An isoleucine on a β-strand of the target, a bacterial fibronectin type III-like domain-containing protein, lay at the centre of this site, offering its backbone for hydrogen bonding and its side chain for packing. The binder was an 81-residue miniprotein. Every structure and effect described here was predicted by computation, and binding was never measured.

Target sequence: MKGRTYRFMSDPLFPFGFGLSYTRFSVGNARIYQNVIKMAESVGLTIPVSNTGKIAGTEIIQVYVKKVNETNGPLKTLRDFRRVNIAAGKTVEIIIDLPLTAFEFFDKSSGKMTVTAGEYEIWYGNSSASEDLKMERITILM

Starting binder: MKRLGFIMERDDDENKILLTIIASDEFMMDKILKFAKSLNLKPYRIKIEDGEIYFQFKFSDREEAFDVVKKFLNKKNELAN

A model of the two together, with the target as the first chain:
């Protein structure tokens, strides 16, 4: 019985043109509303997302974090994403709450994944390609 | 694993703010409803889609809606467990 999954019943799929939705979207500049510097448990931001096309559609917003000044570390790491359905011509605000653990990276001096003081970049948008993403820089003081 | 999502949208026809709270797990429903009730909030609409629960609330302005977002965020770990 369990050998077959009916795609219309299980999950919305984008089998063709995943990077090309049936409508067009614009990702606006994020605003930081909560910063770890104030001993908060998270870094909070709002991201405006607009459907600039003529039909309703679903967009996936990706959020990456990178620690600045890591010479041979990863460029950026996916830490969150949000799926959002937006009616034609409308703009919504997506709230992203990045826990402190989203800023954990391998620390050579301790030999473990941890948060260290320094500058971090938060990259966000509807693509994994850096040229298509917007960026906000934050400072973590421990 | 279990997460809360938040989306705010202006409803220009009613001059109101629509807040959508998205629970990543259907089993979070009772905790979210109990917490919303403790804030004197009643969902305008509840929708279950693809294993996620969408709770929709209406507010008179963005500041009011965003205050509720912050209250839910402060309870995120409790609501997710």
């Amino acid at each position: 019985m369990k050998g077959r999954t009916y795609r219309f019943m299980s999950d919305p799929l984008f089998p063709f043109g995943f990077g090309l939705s049936y409508t067009r979207f614009s990702v606006g500049n994020a605003r930081i509303y909560q910063n770890v510097i104030k001993m908060a448990e998270s870094v909070g931001l709002t991201i405006p997302v607009s459907n600039t096309g003529k039909i309703a559609g679903t967009e996936i917003i990706q959020v990456y974090v990178k620690k600045v000044n890591e010479t041979n570390g990863p460029l950026k790491t996916l830490r969150d994403f949000r799926r959002v359905n937006i009616a034609a011509g409308k703009t919504v605000e997506i709230i992203i709450d990045l826990p402190l653990t989203a800023f954990e990276f391998f620390d050579k001096s301790s030999g473990k994944m941890t948060v260290t003081a320094g500058e971090y970049e938060i990259w966000y948008g509807n693509s994994s390609a850096s040229e298509d993403l917007k960026m906000e820089r934050i400072t973590i003081l421990m | 694993m279990k997460r809360l999502g938040f989306i705010m949208e202006r409803d220009d026809d009613e001059n109101k703010i629509l807040l959508t709270i998205i629970a990543s797990d259907e089993f979070m429903m009772d905790k979210i409803l109990k917490f919303a009730k403790s804030l004197n909030l009643k969902p305008y609409r509840i929708k279950i889609e693809d294993g996620e629960i969408y709770f929709q609330f209406k507010f008179s302005d963005r500041e009011e809606a965003f205050d509720v977002v912050k209250k839910f965020l402060n309870k995120k770990n409790e609501l997710a467990n």

The binder's first strand paired with that target strand, F6 bonding to the backbone of the isoleucine, I95, and M8 to that of target E93. The binder's second helix covered target Y33, T46 and I95, and salt bridges reached target D80, E93 and D97. Each round edited the baseline, meaning the best binder so far.

Round 1 combined F6L, I7E and L33A. F6 had rested on target I95 and I7 on target V84 and V92, while L33, in the first helix, had no consistent target contact. The edits were predicted to destabilize the complex severely. No reliable binding mode emerged, possibly because glutamate put a charge against two nonpolar valines.

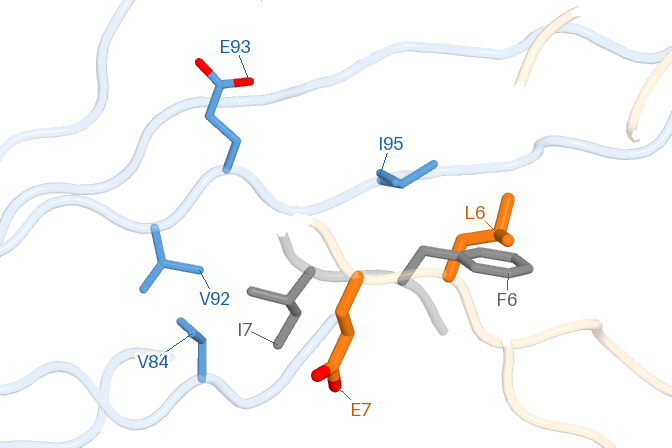
Binder edits I7E and F6L, with old side chains in gray, new ones in orange, and target V84, V92, E93 and I95 in blue. Each close-up shows one of several predicted models, with close polar atoms joined by dashes; some don't hold up in repeat predictions, and the text doesn't count them.

Round 2 tried R3Y, L4Y and F6L. Loop residue R3 had formed a salt bridge with target D80, L4 had grazed target R82, and F6 had covered target I95. A large destabilization was predicted, and the binder could not be placed with confidence. Tyrosine cannot replace arginine's charge, though the smaller side chain at position 6 may also have mattered.

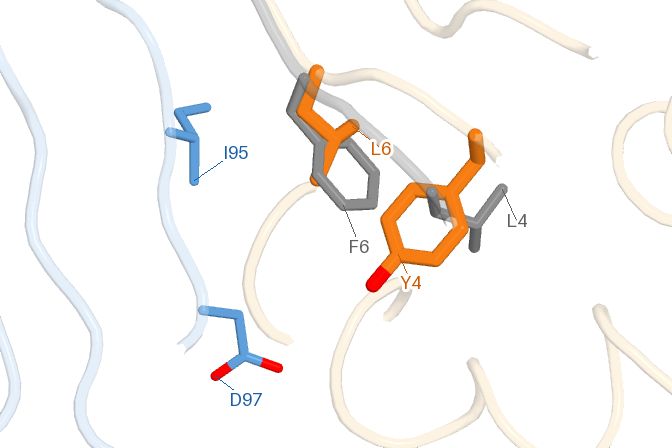
F6L and L4Y beside target I95 and D97.

In round 3, R3Y and R62A replaced the arginines paired with target D80 and E93, and G5Y enlarged a first-strand glycine that skimmed target R82. The complex was predicted to be far less stable. Its arrangement became uncertain, plausibly from losing both salt bridges or from crowding where glycine had been.

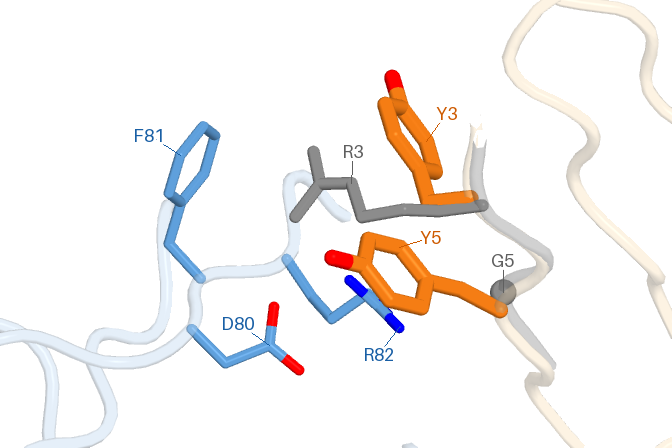
R3Y and G5Y overlaid on the baseline pose, near target D80, F81 and R82.

Round 4 made I7V, R62H and F66M. I7 had touched target V84 and V92; from the second helix, R62 had paired with target E93 and F66 had covered target Y33 and T46. This set was predicted to destabilize the complex. V7 and M66 kept those partners, H62 made a hydrogen bond in place of the salt bridge, and M8 stopped packing against target E93. Weaker charge pairing and smaller nonpolar surfaces may explain the loss.

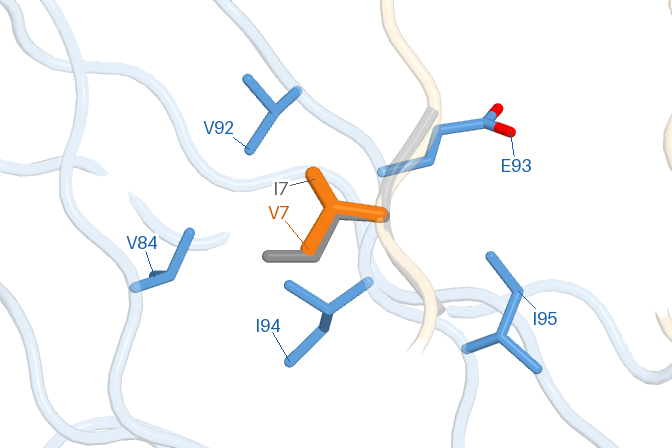
I7V among target V84, V92 and I94.

Round 5 brought L4D, M8Q and L73Y. L4 had brushed target R82, M8 had lain against target E93 and I95, and helix residue L73 had met target Y33 and D97. The prediction was a sharply destabilized complex, with no dependable placement. Polar glutamine may have been a poor cover for target I95, although its effect was not isolated.

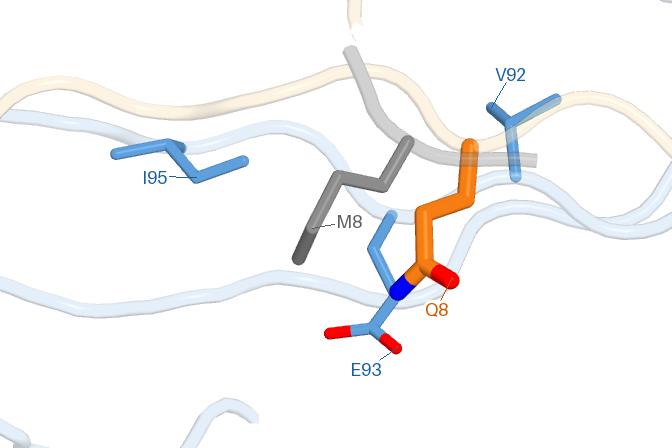
M8Q superimposed on the baseline pose, with target V92, E93 and I95.

Round 6 paired F6Y, at the ring on target I95, with K76F, at the helix lysine bridging to target D97. Together they were predicted to destabilize the complex greatly, leaving the contacts unresolved. Phenylalanine could not keep the salt bridge, and tyrosine's hydroxyl may have been unwelcome in nonpolar surroundings.

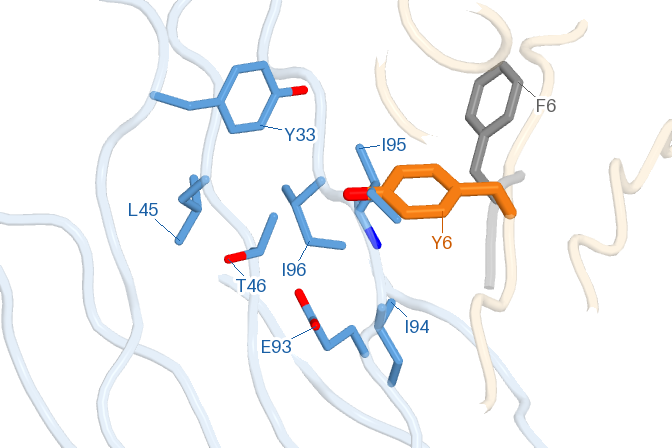
F6Y laid over the baseline pose, near target Y33, L45, T46 and I95.

In round 7, R3L changed the partner of target D80, and E9Q changed a first-strand residue lying against target V92. The pair was predicted to destabilize the complex. The binder shifted, with Q9 still on target V92 but L3 holding no lasting contact. The missing salt bridge seemed the likelier cause.

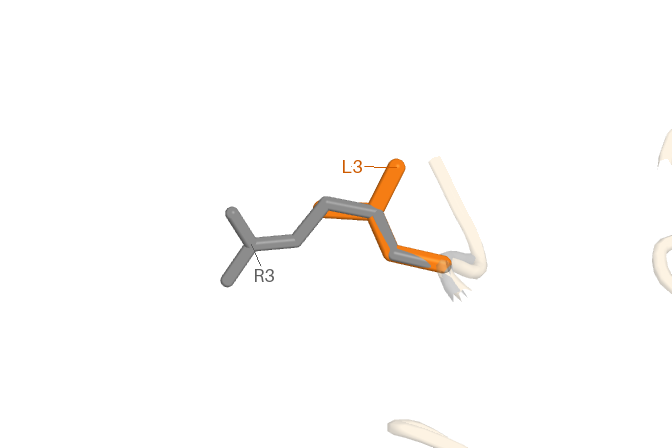
R3L, with the baseline binder laid onto the new pose and no target residue near enough to draw.

Round 8 introduced I7M and M8W where the first strand had met target V84 and V92 on one face and target E93 and I95 on the other. Predicted stability fell steeply, and no clear docking remained. Both replacements were hydrophobic, so shape was the probable issue: tryptophan is bulky, and methionine lacks isoleucine's strand-favoring branch.

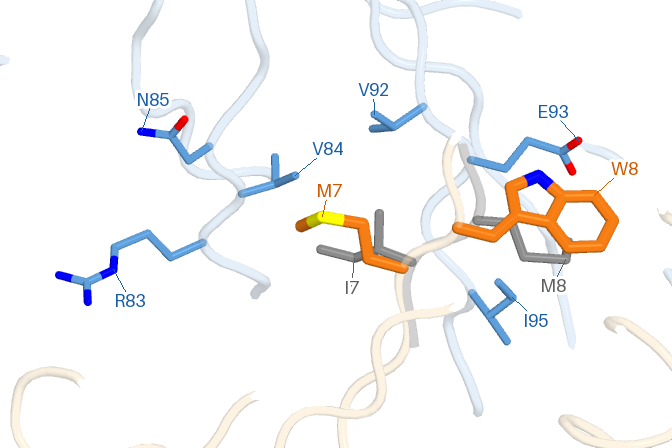
M8W and I7M on the baseline pose, facing target V84, V92, E93 and I95.

Round 9 joined M8L, at the residue against target E93 and I95, with R45E, at a third-strand position without steady target contact. These edits were predicted to stabilize the complex, and both entered the baseline. L8 kept the backbone bond to target E93 but packed only against target I95, which binder F66 now reached too. Compact leucine may have let that cluster close up. E45 made no lasting contact, but an indirect contribution could not be excluded.

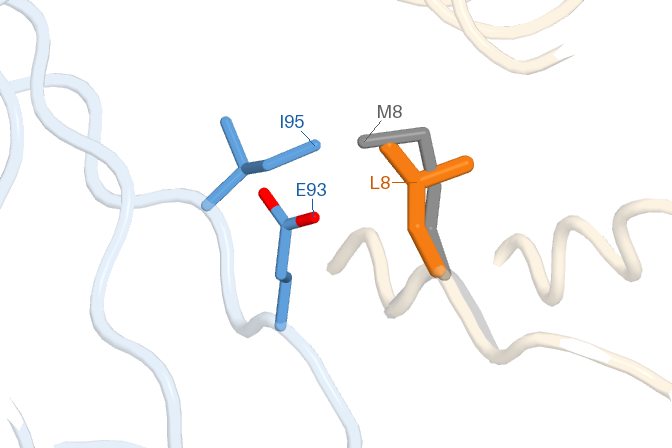
M8L next to target E93 and I95.

Round 10 applied I7N, R62H and F66W to the new baseline. I7 had sat on target V84 and V92, R62 had bridged to target E93 near target R31, and F66 had spanned target Y33, T46 and I95. The edits were predicted to destabilize the complex heavily. No trustworthy pose resulted, perhaps because asparagine suited the valines poorly or tryptophan overfilled the space beneath the helix.

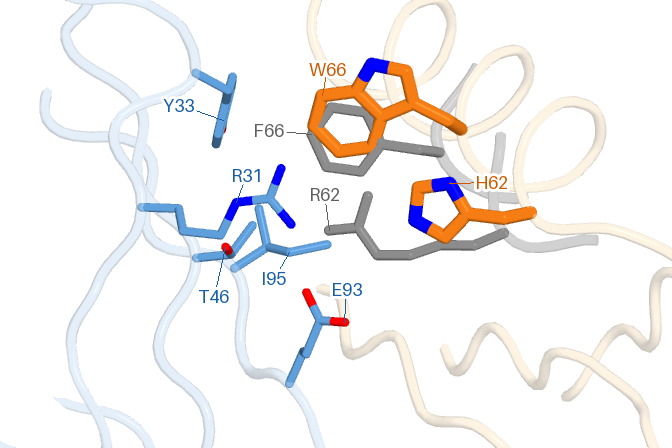
F66W and R62H overlaid on the baseline pose, with target R31, Y33, T46, E93 and I95.

Round 11 tested R3V, L8N and L73R. R3 had bonded to target D80 and the backbone of target F81, L8 had covered target I95, and L73 had leaned on target D97. A major loss of stability was predicted, with the binder's position undetermined. Any attraction between the new arginine and target D97 was apparently outweighed, perhaps by the loss of R3's charge and L8's nonpolar surface.

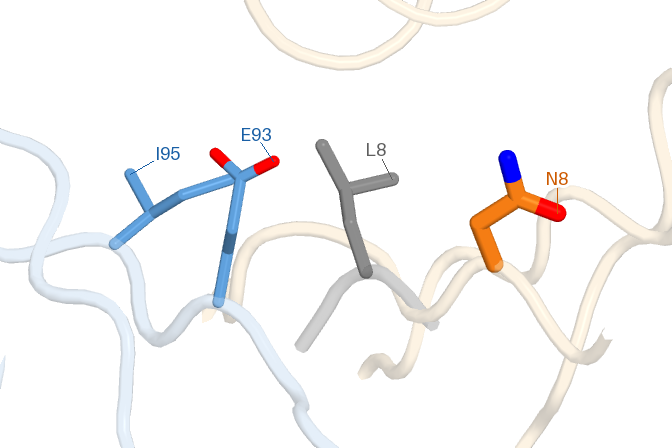
L8N placed on the baseline pose, beside target E93 and I95.

In round 12, E9D shortened the residue against target V92, and L73Y enlarged the one against target D97. The complex was predicted to be strongly destabilized, and no firm contacts remained to explain why. Aspartate's low preference for strands and tyrosine's bulk were both possible causes.

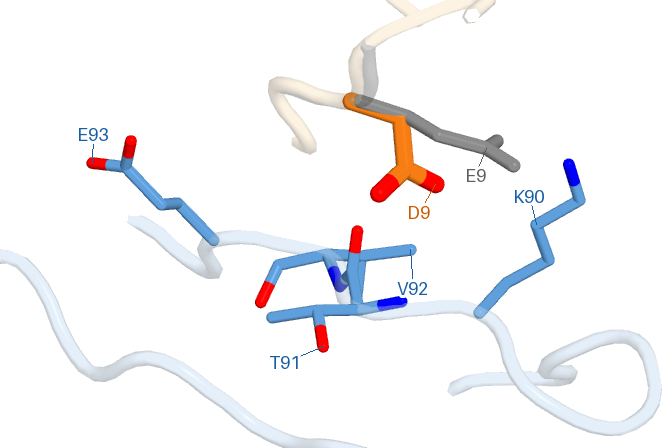
E9D superimposed on the baseline pose, along target K90, T91, V92 and E93.

Round 13 made F6Y and L8E at the residues that had paired with the target backbone and flanked target I95. This was predicted to destabilize the complex by a wide margin. The strand slipped: binder G5 and I7 took over the backbone bonds to target I95 and E93, and L4 moved onto target I95. Y6 lay on target V92, E8 scarcely reached the target, and the contacts of R3 with target D80 and I7 with target V84 disappeared. The slip may have kept glutamate's charge out of the hydrophobic cluster.

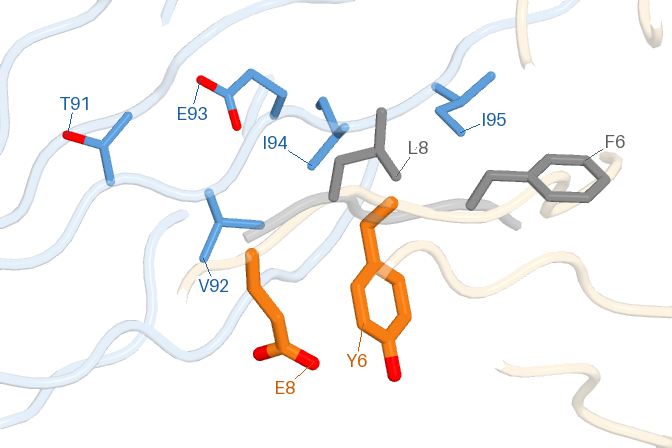
F6Y and L8E along the target strand from T91 to I95.

Round 14 combined F6Y, I22A and Y54L. F6 had rested on target I95, second-strand I22 had packed against target R82, and fourth-strand Y54 had grazed target R83. The predicted complex was much less stable and had no settled geometry. Trimming two side chains may have weakened the binder's sheet, and the hydroxyl at position 6 was again a suspect.

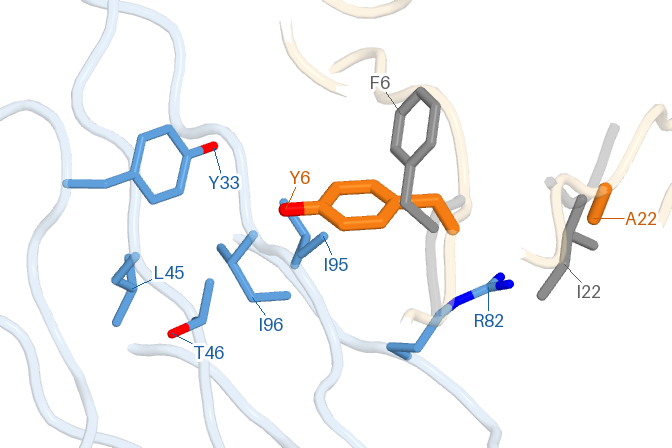
F6Y and I22A laid over the baseline pose, near target Y33, T46, R82 and I95.

Round 15 put F6L and L8A at the two strand positions packed against target I95. Severe destabilization was predicted, without a credible pose. Both replacements could in principle keep their backbone bonds, which suggested that side-chain volume around the isoleucine also mattered.

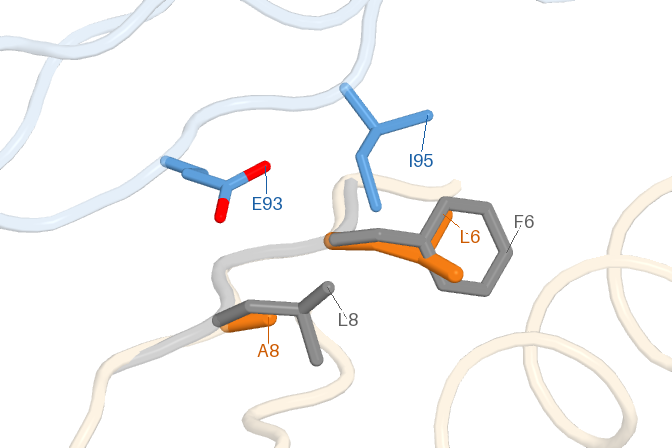
L8A and F6L on the baseline pose, with target E93 and I95.

Round 16 tried D50F, F55S and N77K. Loop residue D50 had only brushed target R83, and neither fourth-strand F55 nor second-helix N77 had held a target contact. The set was predicted to stabilize the complex and was carried forward. F50 packed against target R83 and binder R3 gained packing on target F81, while S55 and K77 formed no steady contacts. An aromatic ring can lie favorably along arginine, making F50 a plausible source of the gain, though no edit was tested alone.

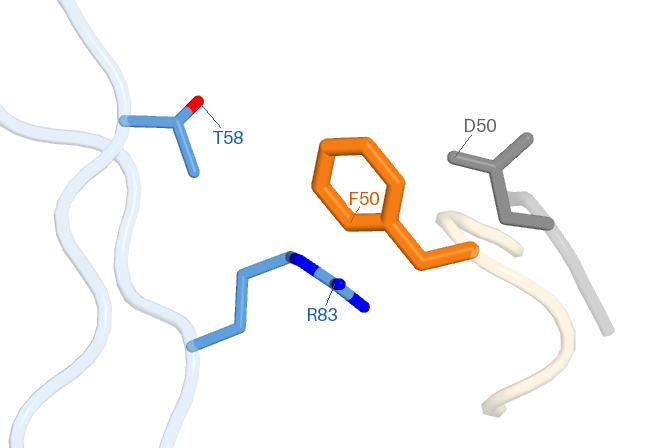
D50F beside target T58 and R83.

The round 16 design was the best overall. It carried M8L, R45E, D50F, F55S and N77K, and was predicted to form a far more stable complex than the starting binder, with a confidently modelled interface.

Final binder: MKRLGFILERDDDENKILLTIIASDEFMMDKILKFAKSLNLKPYEIKIEFGEIYSQFKFSDREEAFDVVKKFLNKKKELAN

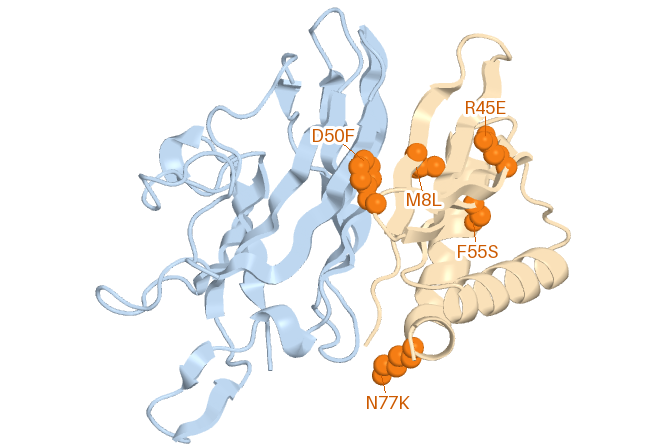
The whole final complex, with the target pale blue, the binder pale orange and the side chains that differ from the start as orange spheres.

The predictions favored a binder strand paired with the backbone of target E93 and I95 and carrying well-fitted hydrophobic side chains: phenylalanine at 6 and leucine at 8 against target I95, and isoleucine at 7 against target V84 and V92, with E9 alongside. Binder F66, V69 and L73 extended this cover across target Y33, T46 and I95. Around it, the best design matched charges, pairing binder R3, R62 and K76 with target D80, E93 and D97, and binder D12 and E52 with target K90 and R82. Binder I22 and F50 offered nonpolar surfaces to target R82 and R83.

The predictions disfavored variants with polar residues at binder positions 7 or 8, alanine or tryptophan at 8, leucine or tyrosine at 6, tyrosine or arginine at 73, or the loss of a positive charge facing a target acid. Because every round changed several residues, each of these single-position preferences remained an inference.